# Fitting a minibinder to a DsrE/DsrF-like protein

A phenylalanine on a strand of the target, a putative bacterial DsrE/DsrF-like family protein, offers a binder both an aromatic ring to lean on and a backbone to hydrogen-bond with. Around it lie nonpolar side chains and charges of both signs. All structures and outcomes here are computed predictions, and none comes from an assay.

Target sequence: MNNRRIFLLPLLFLLFTVNYSFAQNTTTSKKMKMLVHITCGPTDPTRAALGFLVAKTALAEGHAVTLFLAGDAATLLRNAELDKVEGVGTGKLREHYEAIVKAGGRFYVSGMSAKARGVTDADLQGKPAEFAMPTVLVQLAAENDRVFTY

Starting binder, 68 residues: MTEEDKILAEFMKRHGGAVSEEDLEFIFKSFLKNKMREAGIDVDHHHHHQFERLLRRLLRRLRRLRRQ

Predicted starting complex, target first:
């Protein structure tokens, strides 16, 4: 009679740990591909930094993230812009950028937007970034599970 | 299939139908540099002449592929 209480306690602990591990694995095992499309630039710093913040957050949660920078956002990977842009409540662009790169995020920059704004290959030096035409944006939207536009 | 063949095939899959001849070098140069960076090759500070020779050779091949 008394030995049943002793064995019951280890079994209940084991069942609790298994359920906890299963719930954690289910929550953390869902990995999605996300596209973050950003169209605002340094003149809308809160929204530009928000786009990077969302990308950083998605990467930290275990998702794969690609960013596509178009329009005025085509300037955001210039070092001067990375250092200068800070959003109200959305943080510093440079800090988000470095976290995105460390977590394996990748960038496309609209080639048309870049040429129009004087953004060149030199601005992409040492960065996981390349220029692309709109067909790449469309392909990314079709290949990804979720699209955020800022 | 060579590594150069793989590079060209990937570019054609991503860009080949939408890139004008005017923009082709600008877009492909950026693509190729990013491929070299992924492989750990510093084409931004070293190997300038070797990179430019590779770029010109691959652009000629790419233009031929686009005409077919």
């Amino acid at each position: 009679m008394n030995n049943r209480r002793i064995f019951l306690l280890p079994l209940l602990f084991l069942l609790f740990t298994v359920n906890y591990s299963f719930a954690q694995n289910t929550t953390t095992s869902k990995k999605m591909k996300m596209l973050v499309h950003i169209t605002c630039g340094p003149t809308d710093p809160t929204r530009a930094a928000l786009g990077f913040l969302v990308a950083k957050t998605a990467l930290a949660e275990g998702h794969a993230v690609t960013l596509f920078l178009a329009g005025d956002a085509a300037t955001l990977l210039r070092n001067a812009e990375l250092d200068k842009v800070e959003g109200v409540g959305t943080g510093k662009l440079r800090e988000h950028y470095e976290a995105i790169v460390k977590a394996g995020g990748r960038f496309y920059v609209s080639g048309m937007s870049a040429k129009a704004r004087g953004v060149t290959d030199a601005d992409l030096q040492g960065k996981p970034a390349e220029f692309a035409m709109p067909t790449v944006l469309v392909q990314l939207a079709a290949e990804n599970d979720r699209v955020f536009t800022y | 299939m060579t590594e150069e063949d793989k590079i060209l095939a990937e570019f054609m899959k991503r860009h080949g139908g939408a890139v004008s001849e005017e923009d082709l070098e600008f877009i492909f140069k950026s693509f190729l540099k990013n491929k070299m960076r992924e492989a750990g090759i510093d084409v931004d500070h070293h190997h300038h002449h070797q990179f430019e020779r590779l770029l010109r050779r691959l652009l000629r091949r790419l233009r031929r592929l686009r005409r077919q």

The phenylalanine is the target's F131, and the binder initially meets it with F26, I27 and S30 of its second helix. Each trial alters the incumbent, the best design so far, and edits are kept only if they beat it.

## H15Y/E22Y

With H15Y/E22Y the modelled interface improves, and both edits enter the incumbent. In the binder's first helix, H15 rests on the target's A132 and V136, whereas Y15 rests on M133 and V136. Position 22, in the second helix, only grazes the target's K115 before and after. A larger ring on nonpolar surface is a plausible source of the gain, but the trial cannot separate the two edits.

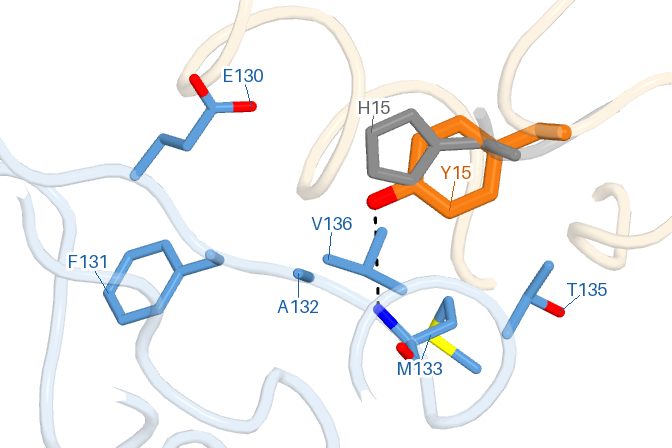
H15Y beside target residues A132, M133 and V136, with the old side chain gray, the new one orange and the target's residues blue. Dashes in these pictures mark polar contacts in a single prediction; the text goes by what most predictions agree on, which may be fewer bonds.

## F31M

F31M is strongly disfavored by the calculation. The binder's F31, in the second helix, hardly reaches the target's E130, yet with methionine no reliable binding mode emerges. So slight a contact does not explain the loss; the ring may support the binder's own fold.

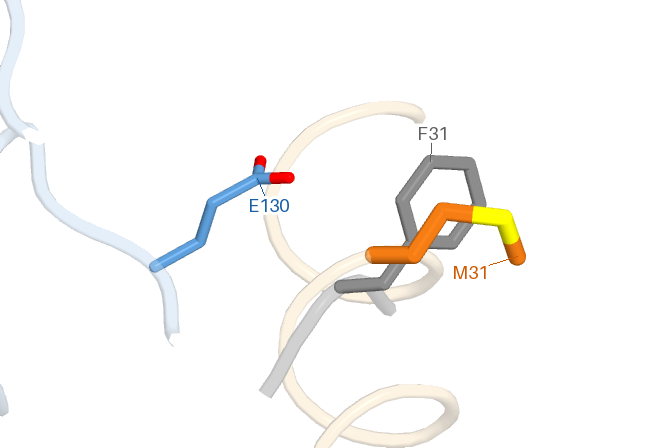
F31M near the target's E130.

## D23I/F26L

D23I/F26L scores far below the incumbent, and the binder's placement becomes uncertain. On the second helix, D23 forms a salt bridge with the target's K115, while F26 lies against G111, K115 and F131. Isoleucine cannot pair with a charge and leucine lacks a broad, flat face, so either edit could be responsible.

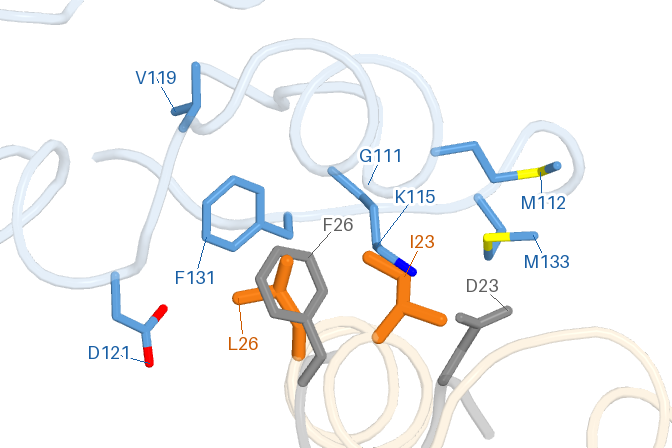
D23I/F26L with the target's G111, K115 and F131.

## S30T

The modelled interface deteriorates sharply with S30T. The binder's S30 fits against the target's E130 and F131 and hydrogen-bonds to the F131 backbone. Threonine keeps a hydroxyl but yields no dependable model of the complex, suggesting that its extra methyl crowds a close approach or suits the helix poorly.

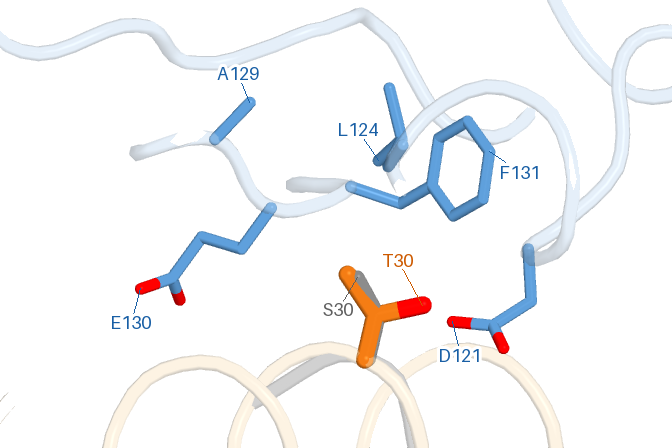
S30T beside the target's E130 and F131.

## I27V

I27V scores about level with the incumbent and is not kept. The binder's I27 touches the target's F131, A132 and M133, while the shorter valine retains only M133. The binder's Y15 and A18 gain contact with the target's T135, which may offset the loss.

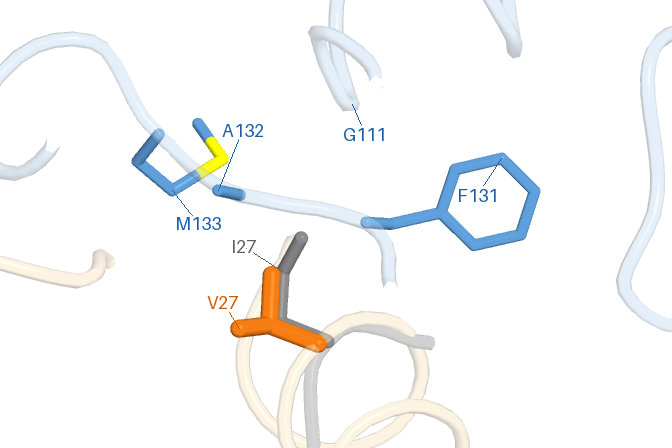
I27V beside the target's F131, A132 and M133.

## Y15R/S30V

The calculation heavily disfavors Y15R/S30V and cannot place the binder with confidence. Arginine puts a flexible, charged chain where Y15 covers the target's nonpolar M133 and V136. Valine removes the hydroxyl available for bonding to the F131 backbone and, like threonine, adds a branch at position 30. Both are plausible liabilities.

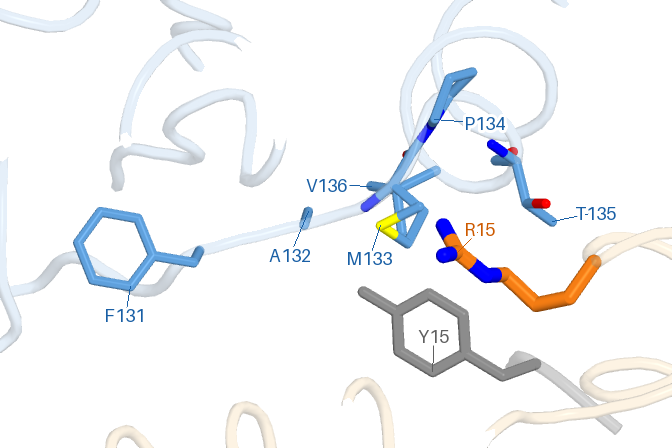
Y15R near the target's M133, T135 and V136.

## N34D/R37K

N34D/R37K scores far lower, with no trustworthy docked arrangement. Late in the second helix, the binder's N34 hydrogen-bonds to the target's R106, E130 and A129 backbone, and R37 lies against G126. Aspartate gives up the amide donor and sets a negative charge beside E130, while lysine lacks arginine's flat tip. Their separate costs are unknown.

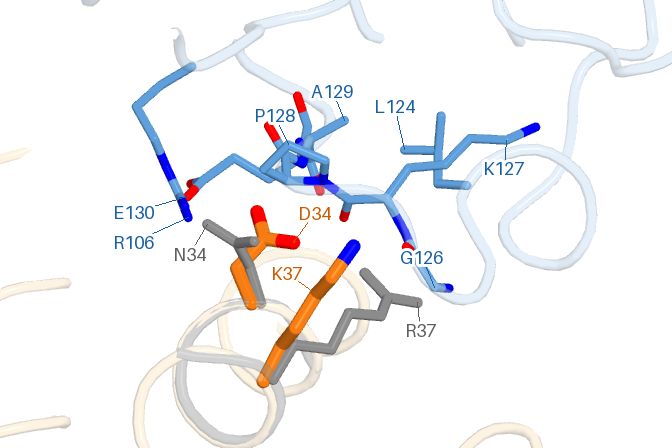
N34D/R37K with the target's R106, G126, A129 and E130.

## R14D

R14D makes the modelled interface deteriorate severely, leaving no credible bound geometry. From the first helix, the binder's R14 forms a salt bridge with the target's E130, leans on V136 and makes a backbone hydrogen bond to Q139. Short and negative, aspartate probably sacrifices both the reach and the charge pairing.

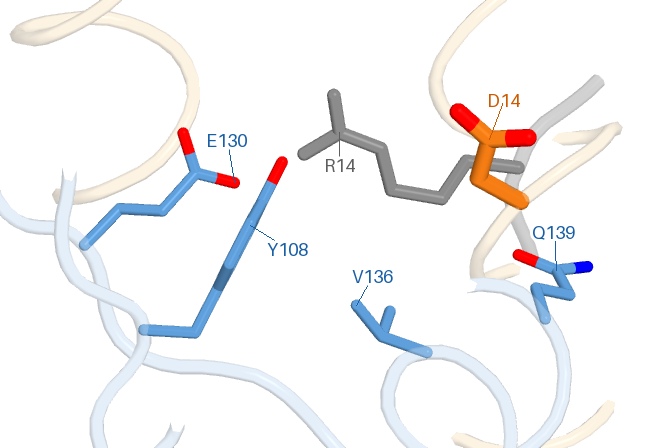
R14D with the target's E130, V136 and Q139.

## D44S

D44S is favored by the calculation and joins the incumbent. In a binder loop, D44 touches the target's Q125 and hydrogen-bonds to the G126 backbone; S44 makes no lasting contact. The gains appear elsewhere, as the binder's K29 meets the target's D121, K33 hydrogen-bonds to Q125 and R37 meets K127. Releasing the loop may let the second helix settle more closely.

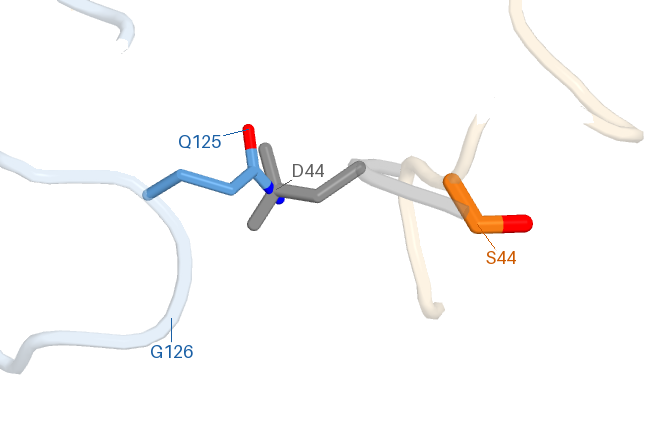
D44S near the target's Q125 and G126.

## Y15N

Y15N scores below the incumbent. In that design, the binder's Y15 covers the target's M133, T135 and V136 and hydrogen-bonds to the M133 backbone. Asparagine only brushes these residues and A132, so it seems too short to provide the same packing and bond.

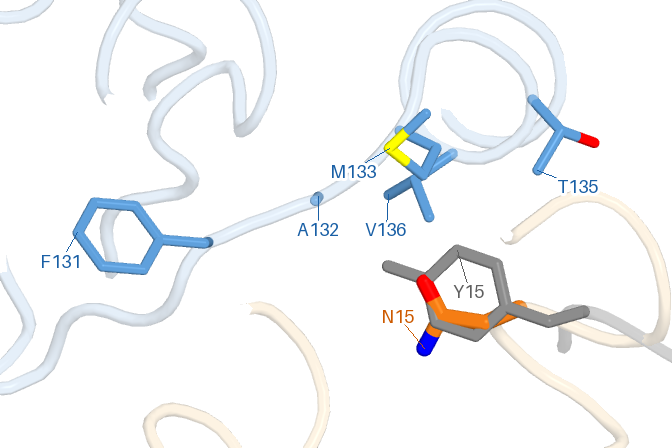
Y15N beside the target's A132, M133, T135 and V136.

## D23E

The modelled interface deteriorates with D23E. The binder's D23 pairs with the target's K115, but glutamate lies against M112 instead. The charge is unchanged, which suggests that this salt bridge also depends on side-chain length.

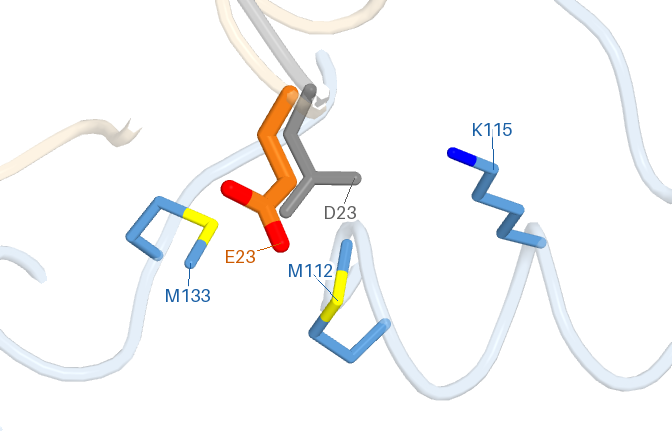
D23E with the target's M112 and K115.

## V19F

V19F is disfavored by the calculation. In the loop between the binder's first two helices, valine just reaches the target's M133, and phenylalanine rests more fully on it. The binder's Y15 also gains contact with A132 and a hydrogen bond to the F131 backbone. These additions do not account for the decline, though the ring might strain the loop.

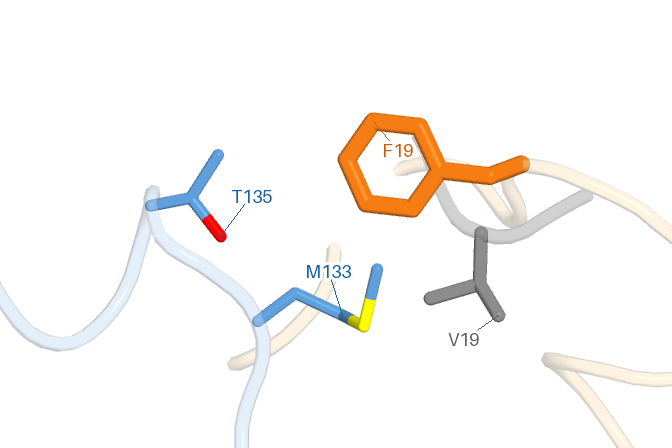
V19F near the target's M133 and T135.

## F31D

F31D scores far below the incumbent and leaves the binding mode unresolved. Aspartate could repel the target's E130, which the binder's F31 skims, but uncharged methionine fares badly too. A structural role for the ring would fit both results, although the interface contacts cannot establish one.

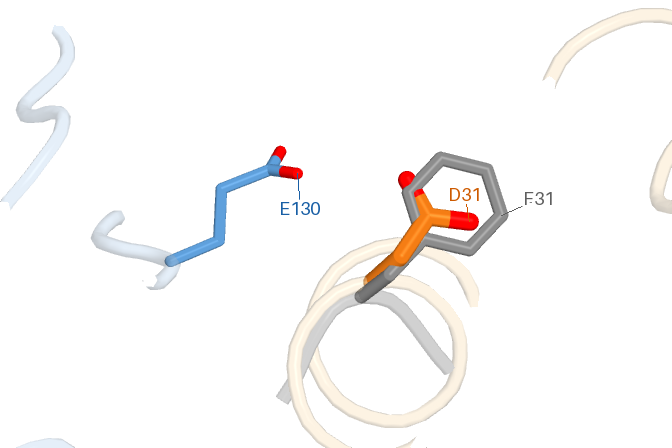
F31D near the target's E130.

## E38W

With E38W, the modelled interface deteriorates. The binder's E38, in the second helix, forms a salt bridge with the target's R106. Tryptophan lies against that arginine instead, and the binder's S30 loses contact with E130. Aromatic packing appears to be a poor substitute for the charge pair.

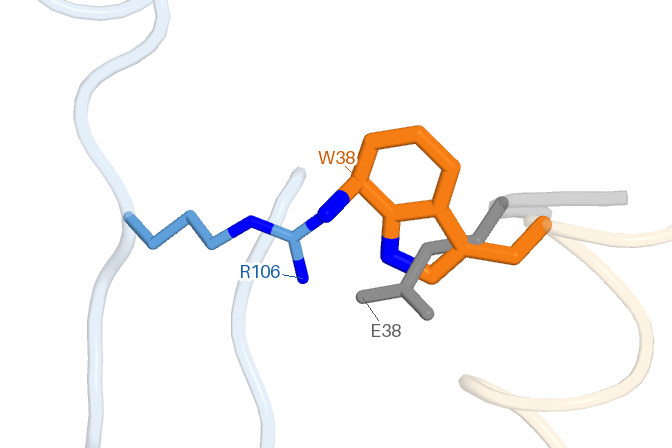
E38W beside the target's R106.

## Y15F

Y15F is strongly disfavored, and no convincing complex is predicted. Phenylalanine keeps the ring that the binder lays over the target's M133, T135 and V136, but lacks the hydroxyl, the likely partner of the M133 backbone. Together with Y15N, this suggests that the position needs both bulk and a polar tip.

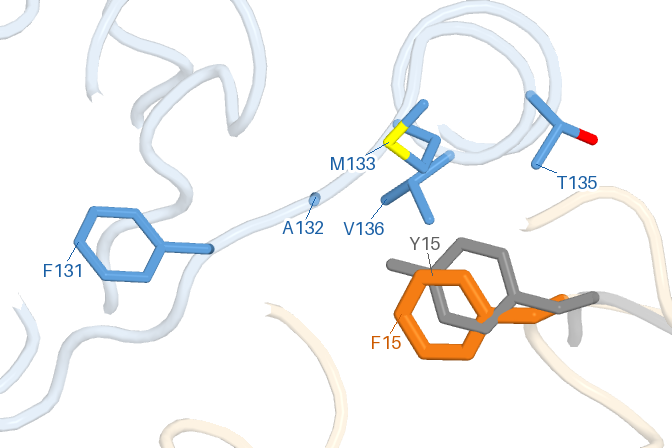
Y15F beside the target's M133, T135 and V136.

## R14E/N34G

R14E/N34G falls far below the incumbent, with the binder's position in doubt. Both original side chains meet the target's E130, R14 through a salt bridge and N34 through packing. Glutamate reverses the charge, echoing R14D, while glycine removes a side chain and may loosen the helix. Neither edit can be assigned the loss alone.

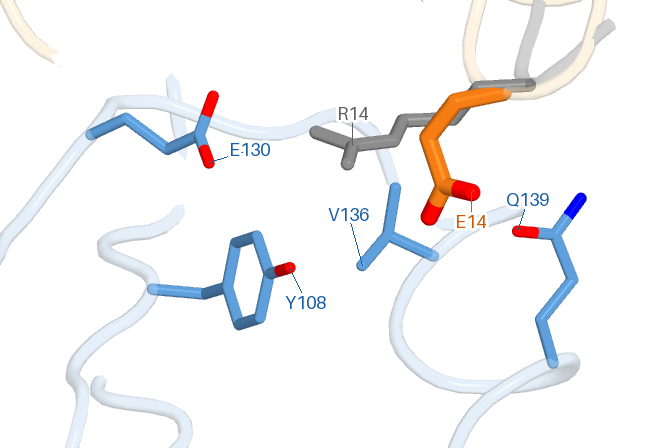
R14E with the target's E130, V136 and Q139.

## Y15N/F26E

The modelled interface deteriorates greatly with Y15N/F26E, and no well-defined complex remains. Asparagine again replaces the binder's ring over the target's M133, while glutamate replaces a ring lying on G111, A114, K115 and F131. Y15N alone costs less, so F26E probably adds damage by putting a charge on largely nonpolar surface.

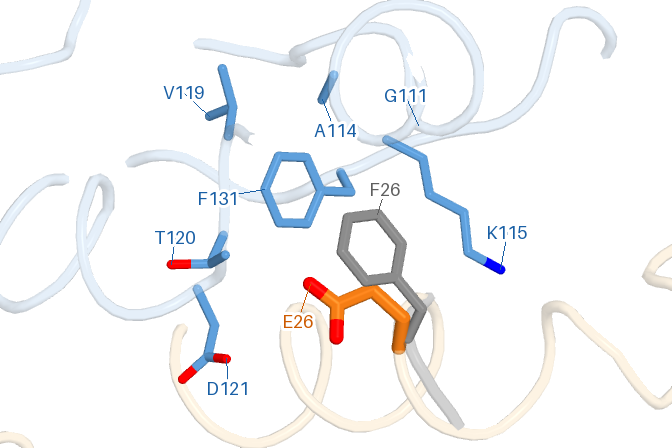
F26E with the target's G111, A114, K115 and F131.

## I27V

I27V, now in the design carrying S44, again leaves the calculation essentially unmoved and is set aside. The binder's residue 27 loses the target's F131 but keeps M133, which the binder's V19 and D23 now also contact. Neighbors seem able to compensate for the smaller side chain.

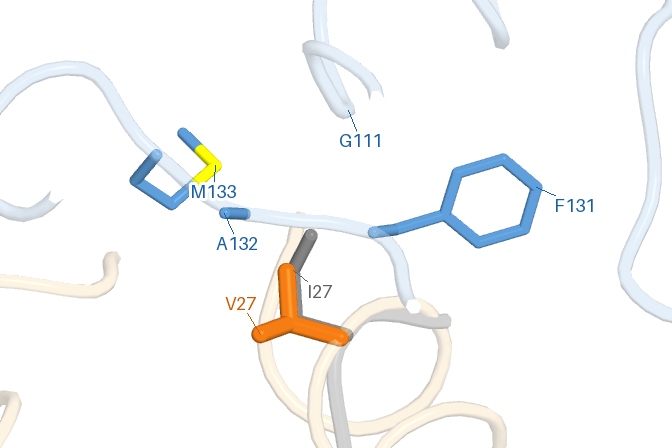
I27V near the target's F131 and M133.

## I27Y

I27Y scores far above the incumbent and replaces it. Where the binder's isoleucine touches the target's F131 and M133, tyrosine spans G111, F131, A132 and M133. The binder's V19 gains contact with M133, while Y22 loses K115 and S30 loses E130. The ring probably fills space left open by isoleucine and valine, beside a glycine that has no side chain to obstruct it.

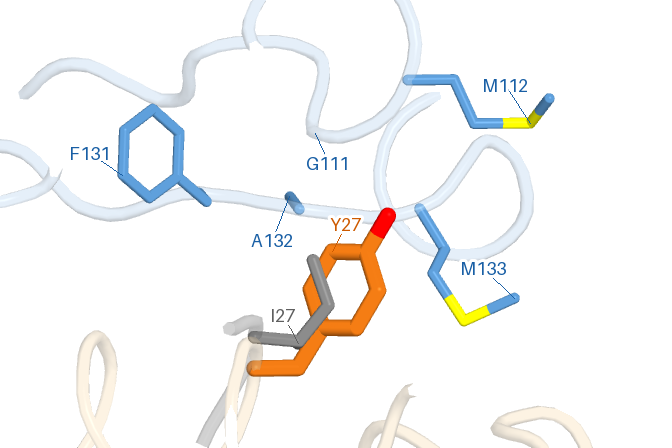
I27Y with the target's G111, F131, A132 and M133.

## What the predictions favor

The best design carries H15Y/E22Y/I27Y/D44S. It scores far above the start, and its interface is predicted with confidence.

Final binder: MTEEDKILAEFMKRYGGAVSEYDLEFYFKSFLKNKMREAGIDVSHHHHHQFERLLRRLLRRLRRLRRQ

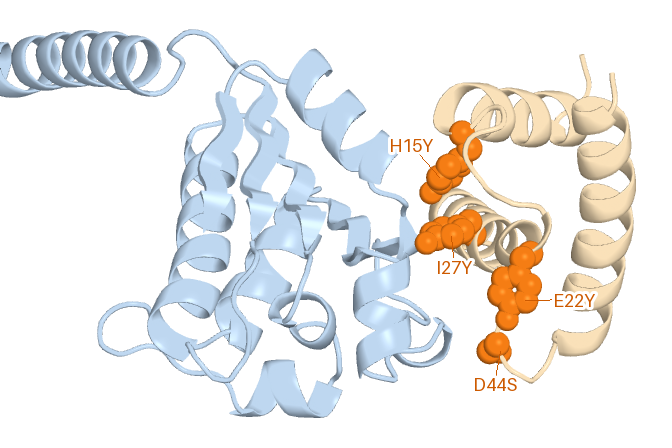
The whole final complex, with the target pale blue, the binder pale orange and the side chains that differ from the start as orange spheres.

The predictions favor aromatic cover of the target's nonpolar surface: binder F26 and Y27 over G111 and F131, and Y15 over M133, T135 and V136. Position 15 does better with tyrosine than with asparagine or phenylalanine. At position 30, small, unbranched serine suits the approach to the F131 backbone.

Around this center, the modelled interface pairs binder R14 and N34 with the target's E130, D23 with K115, and K29 and K33 with D121, while R37 lies along G126 to P128. Serine is preferred to aspartate at binder position 44, although it makes no lasting contact itself.

The calculations argue against an acid at binder position 14, a longer acid at 23, a branch at 30, phenylalanine at 19 and tryptophan in place of E38. They also favor keeping F31, however little of the target it touches.